The target was an ArnR1-like winged helix-turn-helix domain-containing protein from unclassified Candidatus Bathyarchaeota.

Target sequence: MERRTRYDIYADILEVIMKRGVMGVTRISYGANLPVDRAKEALEFLSERGMVKEADYGGNRGYVITAKGGEYVTAHRTVKRFIDE

Starting antibody Fv, numbered sequentially along each chain: VH: EVQLQESGPSLVKPSQTLSLTCSVTGDSITEDFWSWIRKFPGNKLEYMGYISPNGNSGYHPSLKSRISITRDTSKNQHYLQLSSVTTEDTATYYCANGALFYWGEGTLVTVSA VL: DIVLTQSPATLSVTPGDSVSLSCRASQSIGGELHWYQQKSHESPRLLIKYASFLESGIPSRFSGSGSGTDFTLSINSVETEDFGMYFCQQSYSKPYTFGGGTKLEIK

In silico complex, binder last:
Amino acid sequence: MERRTRYDIYADILEVIMKRGVMGVTRISYGANLPVDRAKEALEFLSERGMVKEADYGGNRGYVITAKGGEYVTAHRTVKRFIDE
Amino acid sequence: EVQLQESGPSLVKPSQTLSLTCSVTGDSITEDFWSWIRKFPGNKLEYMGYISPNGNSGYHPSLKSRISITRDTSKNQHYLQLSSVTTEDTATYYCANGALFYWGEGTLVTVSA
Amino acid sequence: DIVLTQSPATLSVTPGDSVSLSCRASQSIGGELHWYQQKSHESPRLLIKYASFLESGIPSRFSGSGSGTDFTLSINSVETEDFGMYFCQQSYSKPYTFGGGTKLEIK
Repeated sequence: MERRTRYDIYADILEVIMKRGVMGVTRISYGANLPVDRAKEALEFLSERGMVKEADYGGNRGYVITAKGGEYVTAHRTVKRFIDE
Repeated sequence: EVQLQESGPSLVKPSQTLSLTCSVTGDSITEDFWSWIRKFPGNKLEYMGYISPNGNSGYHPSLKSRISITRDTSKNQHYLQLSSVTTEDTATYYCANGALFYWGEGTLVTVSA
Repeated sequence: DIVLTQSPATLSVTPGDSVSLSCRASQSIGGELHWYQQKSHESPRLLIKYASFLESGIPSRFSGSGSGTDFTLSINSVETEDFGMYFCQQSYSKPYTFGGGTKLEIK
């Protein structure tokens, strides 16, 4: 199986969050197939770029996707469609 | 894949307590918020409340004196109780995840003498 | 509570027409507006998340736009399967609220 690029990893994280609306880092790590420390690093980047924001997750830190995050997912799917032909 | 299914009686008498169960498969109920919504005759939708991943519940202010949302994590189920029902509580009741992206099939509950 | 006002209440069209459905919020909700379709005796079907993000499996003739208080669901070239009720819903603050719906019906 080919290794994911950094941009594939960001899209995977955003898609995982978007499916449920809010999600904690442990579930994001699992759903995006990443070690927790790598998921945390990616989430910090995405948050700094305004693609996710922090939210309450039952008393713990959770993440929700923003409109900008949705735009990233759409752009990534478009590129992927061209490449997977 | 997350699937939700409501169950409970379809007929409840006025002044009694309406009790419904939501059975969740494909996910642990401790890993999301879970919500109840109802649809009245005439197509009005009302968000009733939720239960959080840590088991805390939040309710619509108009219902807070009569509503309880609880769960049993060992059965992967969450529950709606609505006390002191009247005919105005006749509706189709749905359970959903907290974001309302996954819905059960819905169950019609009629409140009638 | 945040009130969502949908207009028109009923929209009568011929298959092939393009239409727009409106949802107006009583205060700014950013982009936290979602669109659902509901046919008789079915659960609501998610169409659009976060104002403009098309849900997986939904035909591309559906699109959403808007932010703040004014939101639009657009259907390009309506098909016979599209007739039914359409609801908007906000997730900006609890309690979450729904619009009163727009009925899309055949002319």

Every structure and effect on binding reported here came from computation rather than experiment.

## Heavy D32T/light K49I

The predicted interaction with the target suffered greatly in the heavy D32T/light K49I variant. In the parent, heavy D32 of CDR-H1 formed a salt bridge with target R20, while framework residue light K49 lay against target M18 and hydrogen-bonded to its backbone. Threonine lacks the charge for that bridge, and an isoleucine side chain cannot donate a hydrogen bond. The variant could not be placed reliably on the target, and either mutation may have been responsible.

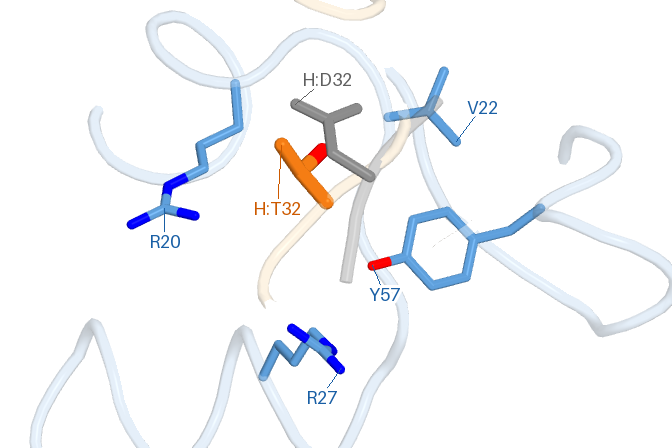
Heavy D32T is shown near target R20, V22, R27 and Y57, with the old side chain gray, the new one orange and target residues blue. The close-ups each come from a single predicted structure, whose polar contacts are dashed; the discussion ignores those that don't recur across predictions.

## Heavy F33L

With heavy F33L, the antibody was expected to bind more tightly than the parent. The CDR-H1 phenylalanine had rested against target V22 and Y57, whereas leucine kept only Y57. Heavy F101 gained contact with target G21, and light K49 stopped packing against target M18. A smaller hydrophobic side chain may have let the neighboring loops settle more comfortably. This variant became the parent.

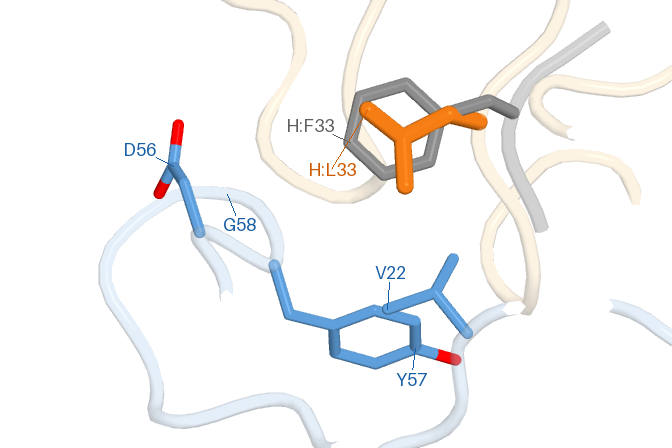
Heavy F33L is shown with target V22, D56, Y57 and G58.

## Heavy N54S

The binding prediction for heavy N54S was a large loss. In CDR-H2, asparagine had fitted against target G58 and hydrogen-bonded to its backbone. Serine only grazed that glycine, probably because it was too short. Heavy Y102 also lost its packing against target R20, and new contacts, including a salt bridge from heavy E31 to target R27, did not compensate.

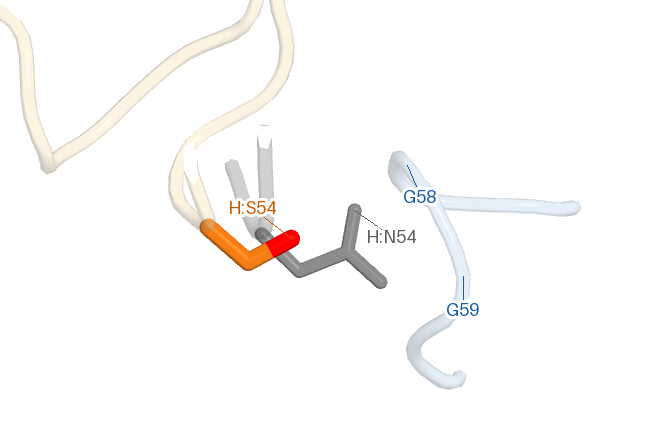
Heavy N54S is shown with target G58 and G59.

## Heavy D27E/F101Y

Swapping in heavy D27E/F101Y left a weaker predicted binder. The longer acid in CDR-H1 preserved the salt bridges to target R20 and R27. In CDR-H3, however, tyrosine lay against target K19, whereas phenylalanine had covered R20 and G21. The pose shifted, separating heavy L33 from target Y57 and breaking the hydrogen bonds from heavy E31 and N54 to target Y57 and G58. These losses may have outweighed the new contacts made by heavy E31 and D32.

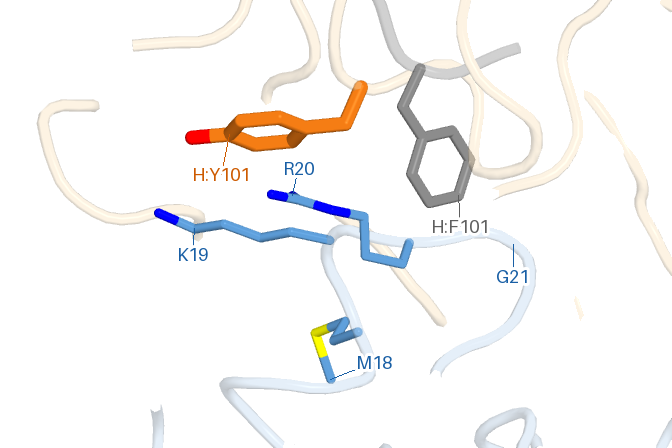
Heavy F101Y is shown with target M18, K19, R20 and G21.

## Heavy E31S/Y102M

After heavy E31S/Y102M, the computed affinity was lower. Serine in CDR-H1 retained the packing against target R27 and the backbone hydrogen bond to Y57, but lost the one to R27. Methionine in CDR-H3 still leaned on target R20, yet lacked tyrosine's hydrogen bond to the K19 backbone. Packing alone seemed insufficient at one or both positions, and F33L remained the only mutation carried forward.

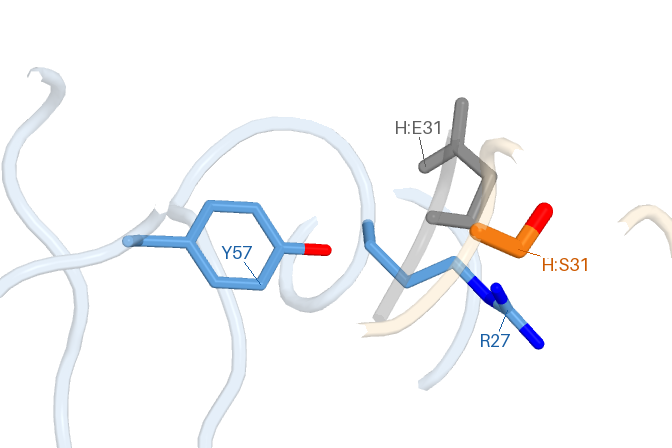
Heavy E31S is shown with target R27 and Y57.

## Heavy D32R/Y102R

The modelled interaction suffered severely with heavy D32R/Y102R, and no dependable complex emerged. In this parent, heavy D32 only brushed target R20, V22, R27 and Y57, while heavy Y102 engaged target K19 and R20. Both new arginines would have faced an already basic patch, making charge repulsion a plausible explanation.

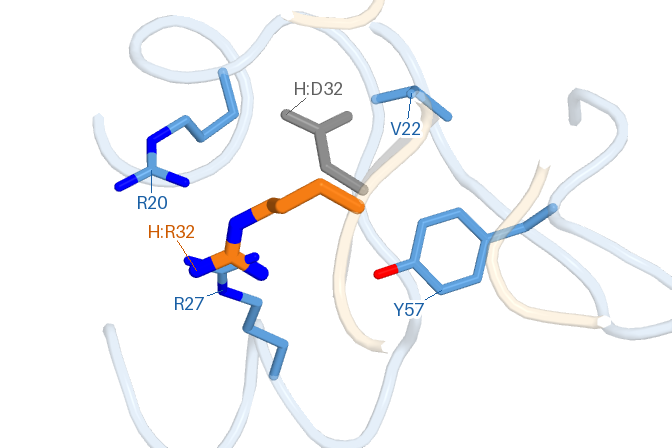
Heavy D32R is shown with target R20, V22, R27 and Y57, the variant being laid onto the parent's pose.

## Heavy E31D/P53M

The antibody carrying heavy E31D/P53M was predicted to bind far less tightly than the parent. Heavy E31 had made backbone hydrogen bonds to target R27 and Y57, and heavy P53 of CDR-H2 had nestled against that same tyrosine. The mutations shortened the acid and replaced a rigid ring with a long, flexible chain. Either could have disturbed the fit, but the variant's placement was too uncertain to tell.

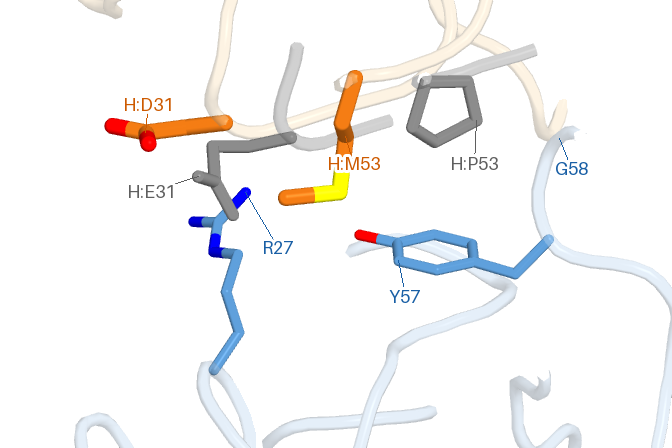
Heavy E31D/P53M is shown with target R27, Y57 and G58.

## Light S52H

The binding prediction for light S52H was essentially no change. Neither serine nor histidine at this CDR-L2 position touched the target consistently, so the added ring apparently had little to gain or disrupt. The mutation was not retained.

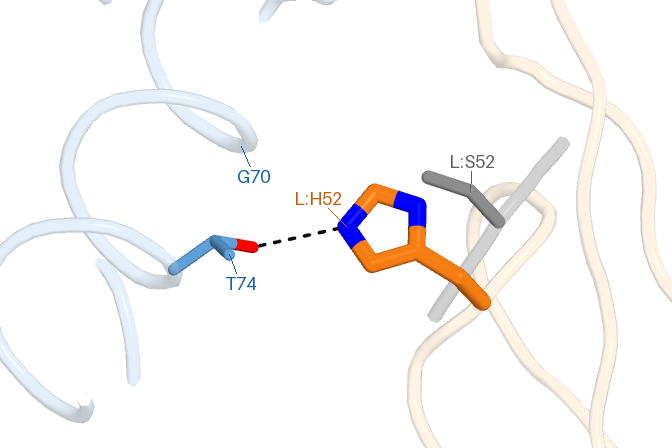
Light S52H is shown with target G70 and T74.

## Heavy P53S/F101D

Introducing heavy P53S/F101D left a much weaker predicted binder, with no trustworthy pose. Proline had packed against target Y57, and phenylalanine against target R20 and G21. Both replacements were small and polar. Although aspartate might seem a natural partner for arginine, it could not supply the broad nonpolar face of the ring. Its effect could not be separated from that of losing the proline.

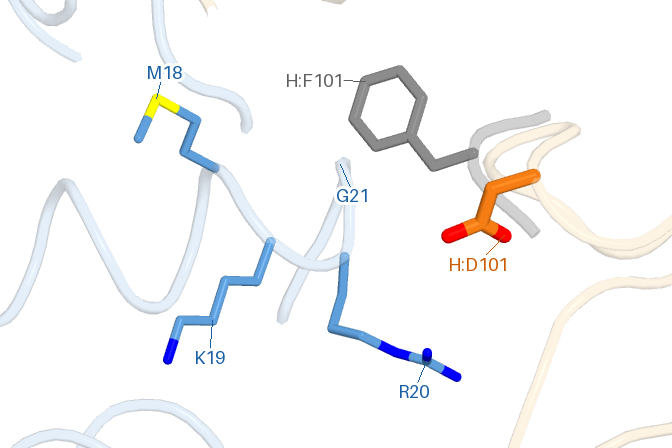
Heavy F101D is shown with target M18, K19, R20 and G21.

## Heavy L33Q/F101Y

After heavy L33Q/F101Y, the expected affinity was about the same. Glutamine gave up leucine's contact with target Y57 and only skimmed G21 and V22. Tyrosine again moved to target K19, and the pose again shifted. Heavy N54 and N97 lost their hydrogen bonds to the target backbone, while heavy E31 gained a salt bridge to target R27 and heavy D32 packed against target R20. These exchanges may have balanced out, and the parent was kept.

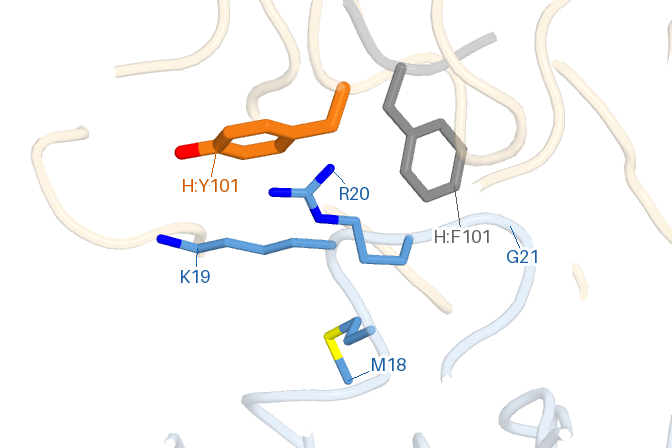
Heavy F101Y is shown with target M18, K19, R20 and G21.

## Heavy N54T

The computed interaction suffered with heavy N54T. Threonine preserved the hydrogen bond to the target G58 backbone but lost asparagine's packing there. The setback was smaller than with serine, which had kept neither, suggesting that both hydrogen bonding and a close fit mattered at this loop.

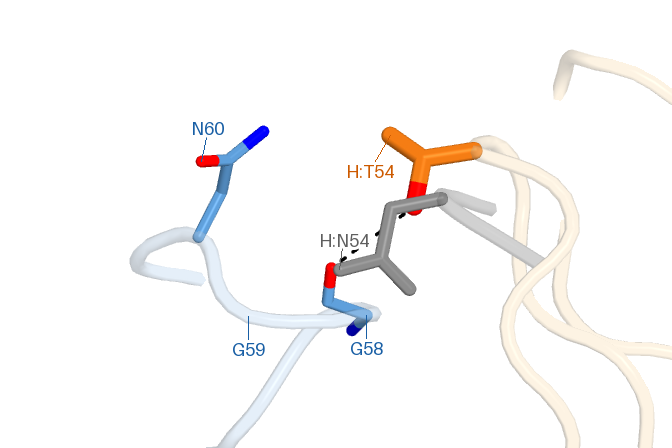
Heavy N54T is shown with target G58, G59 and N60.

## Heavy N54K/F101I

With heavy N54K/F101I, the antibody was expected to bind much more weakly than the parent. A long, charged lysine replaced the amide at target G58, and a branched isoleucine replaced the flat ring over target R20 and G21. Either shape may have suited these glycine-containing surfaces poorly, but no reliable complex was obtained to show how.

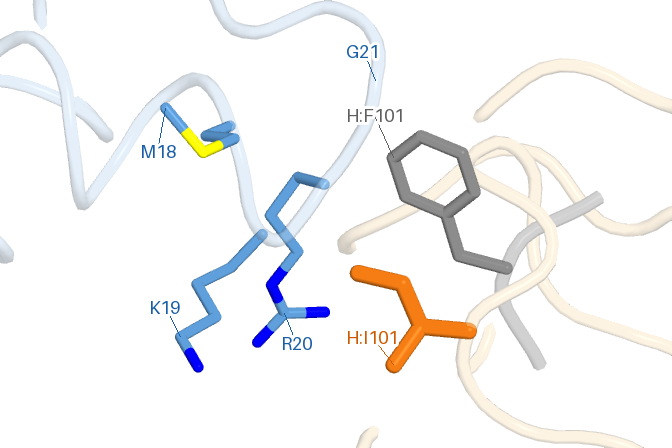
Heavy F101I is shown with target M18, K19, R20 and G21.

## Light K49R

The binding prediction for light K49R was a large loss. Arginine kept both the positive charge and the hydrogen bond to the target M18 backbone, so the local contacts did not explain the result. Elsewhere, heavy E31 replaced heavy D27 as the salt-bridge partner of target R27, and heavy Y102 lost its packing against target R20. The bulkier side chain may have disturbed how the heavy chain sat.

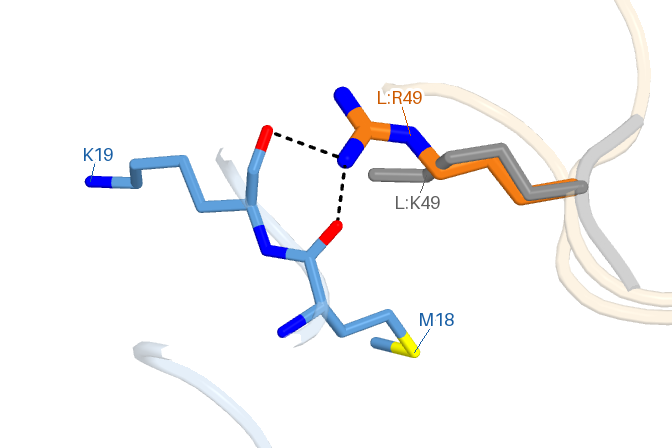
Light K49R is shown with target M18 and K19.

## Heavy P53Y

Swapping in heavy P53Y produced a far weaker predicted binder. Tyrosine kept proline's packing against target Y57, added a hydrogen bond to it and reached target R27. However, heavy D27 lost its salt bridge to that arginine, and heavy E31 traded its packing and backbone hydrogen bond there for a salt bridge. Despite its extra contacts, the large ring may have crowded CDR-H1 or removed useful rigidity from CDR-H2.

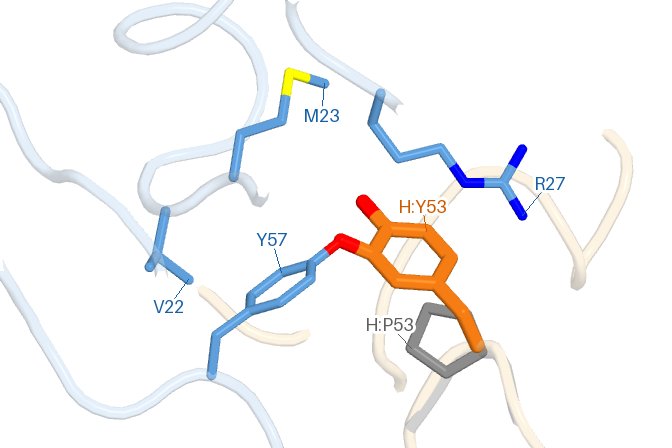
Heavy P53Y is shown with target V22, M23, R27 and Y57, the parent being laid onto the new pose.

## Heavy S52G/N97G

After heavy S52G/N97G, the predicted affinity was higher. Serine in CDR-H2 had hardly touched target G58, and glycine likewise only grazed Y57 and G58. In CDR-H3, glycine gave up asparagine's hydrogen bond to the target R20 backbone.

The new contacts arose elsewhere: heavy D32 hydrogen-bonded to target Y57, heavy Y50 packed against target G58, and heavy N54 moved from target G58 to hydrogen-bond with N60. Heavy E31 lost its packing against target R27. Removing side chains may have allowed the loops to fit better, although neither mutation was tested alone. Both were kept.

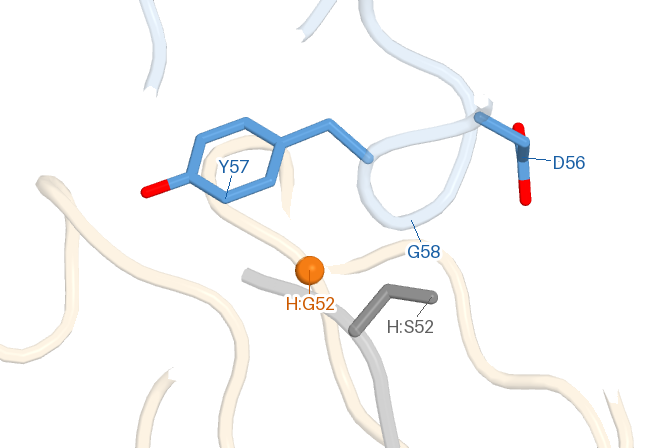
Heavy S52G is shown with target D56, Y57 and G58.

## The resulting design

The best design carried heavy F33L/S52G/N97G. Its interface was modelled with confidence, and it was predicted to bind far better than the starting antibody.

Final sequence: VH: EVQLQESGPSLVKPSQTLSLTCSVTGDSITEDLWSWIRKFPGNKLEYMGYIGPNGNSGYHPSLKSRISITRDTSKNQHYLQLSSVTTEDTATYYCAGGALFYWGEGTLVTVSA VL: DIVLTQSPATLSVTPGDSVSLSCRASQSIGGELHWYQQKSHESPRLLIKYASFLESGIPSRFSGSGSGTDFTLSINSVETEDFGMYFCQQSYSKPYTFGGGTKLEIK

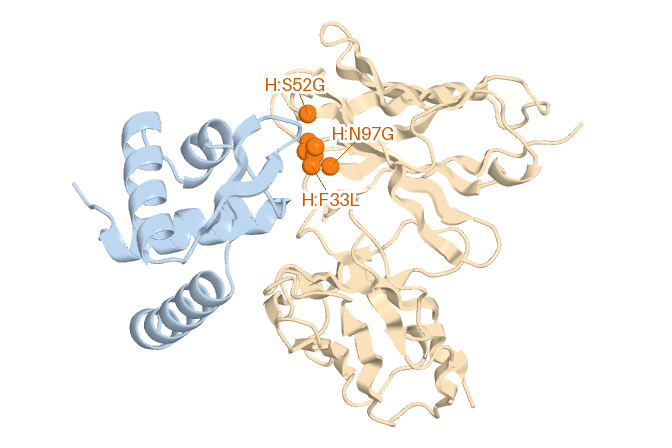
The whole final complex is shown with the target pale blue, the antibody pale orange and side chains that differ from the start as orange spheres.

The predictions favored acidic side chains at heavy 27 and 32 facing the basic patch of target R20 and R27, with heavy E31 contributing through backbone hydrogen bonds. Aromatic heavy F101 and Y102 covered target R20, with F101 extending over G21. Target Y57 suited compact nonpolar partners, heavy L33 and P53, while asparagine was the preferred residue tested at heavy 54, beside target G58 and N60. Glycines at heavy 52 and 97 were favored as a pair.

On the light chain, K49, Y50 and F53 surrounded target M18, and the two rings extended to target I65 and the helix bearing V73 and R77. Light E32 and K94 paired with the oppositely charged target K53 and D56. Of these light-chain positions, only 49 was varied, and lysine was preferred.

The predictions argued against arginine at light 49, tyrosine at heavy 53 and serine or threonine at heavy 54. Less directly, paired mutations cautioned against adding positive charge near target R20 or removing the ring at heavy 101. Overall, they favored preserving the charged and aromatic contacts while trimming selected side chains nearby.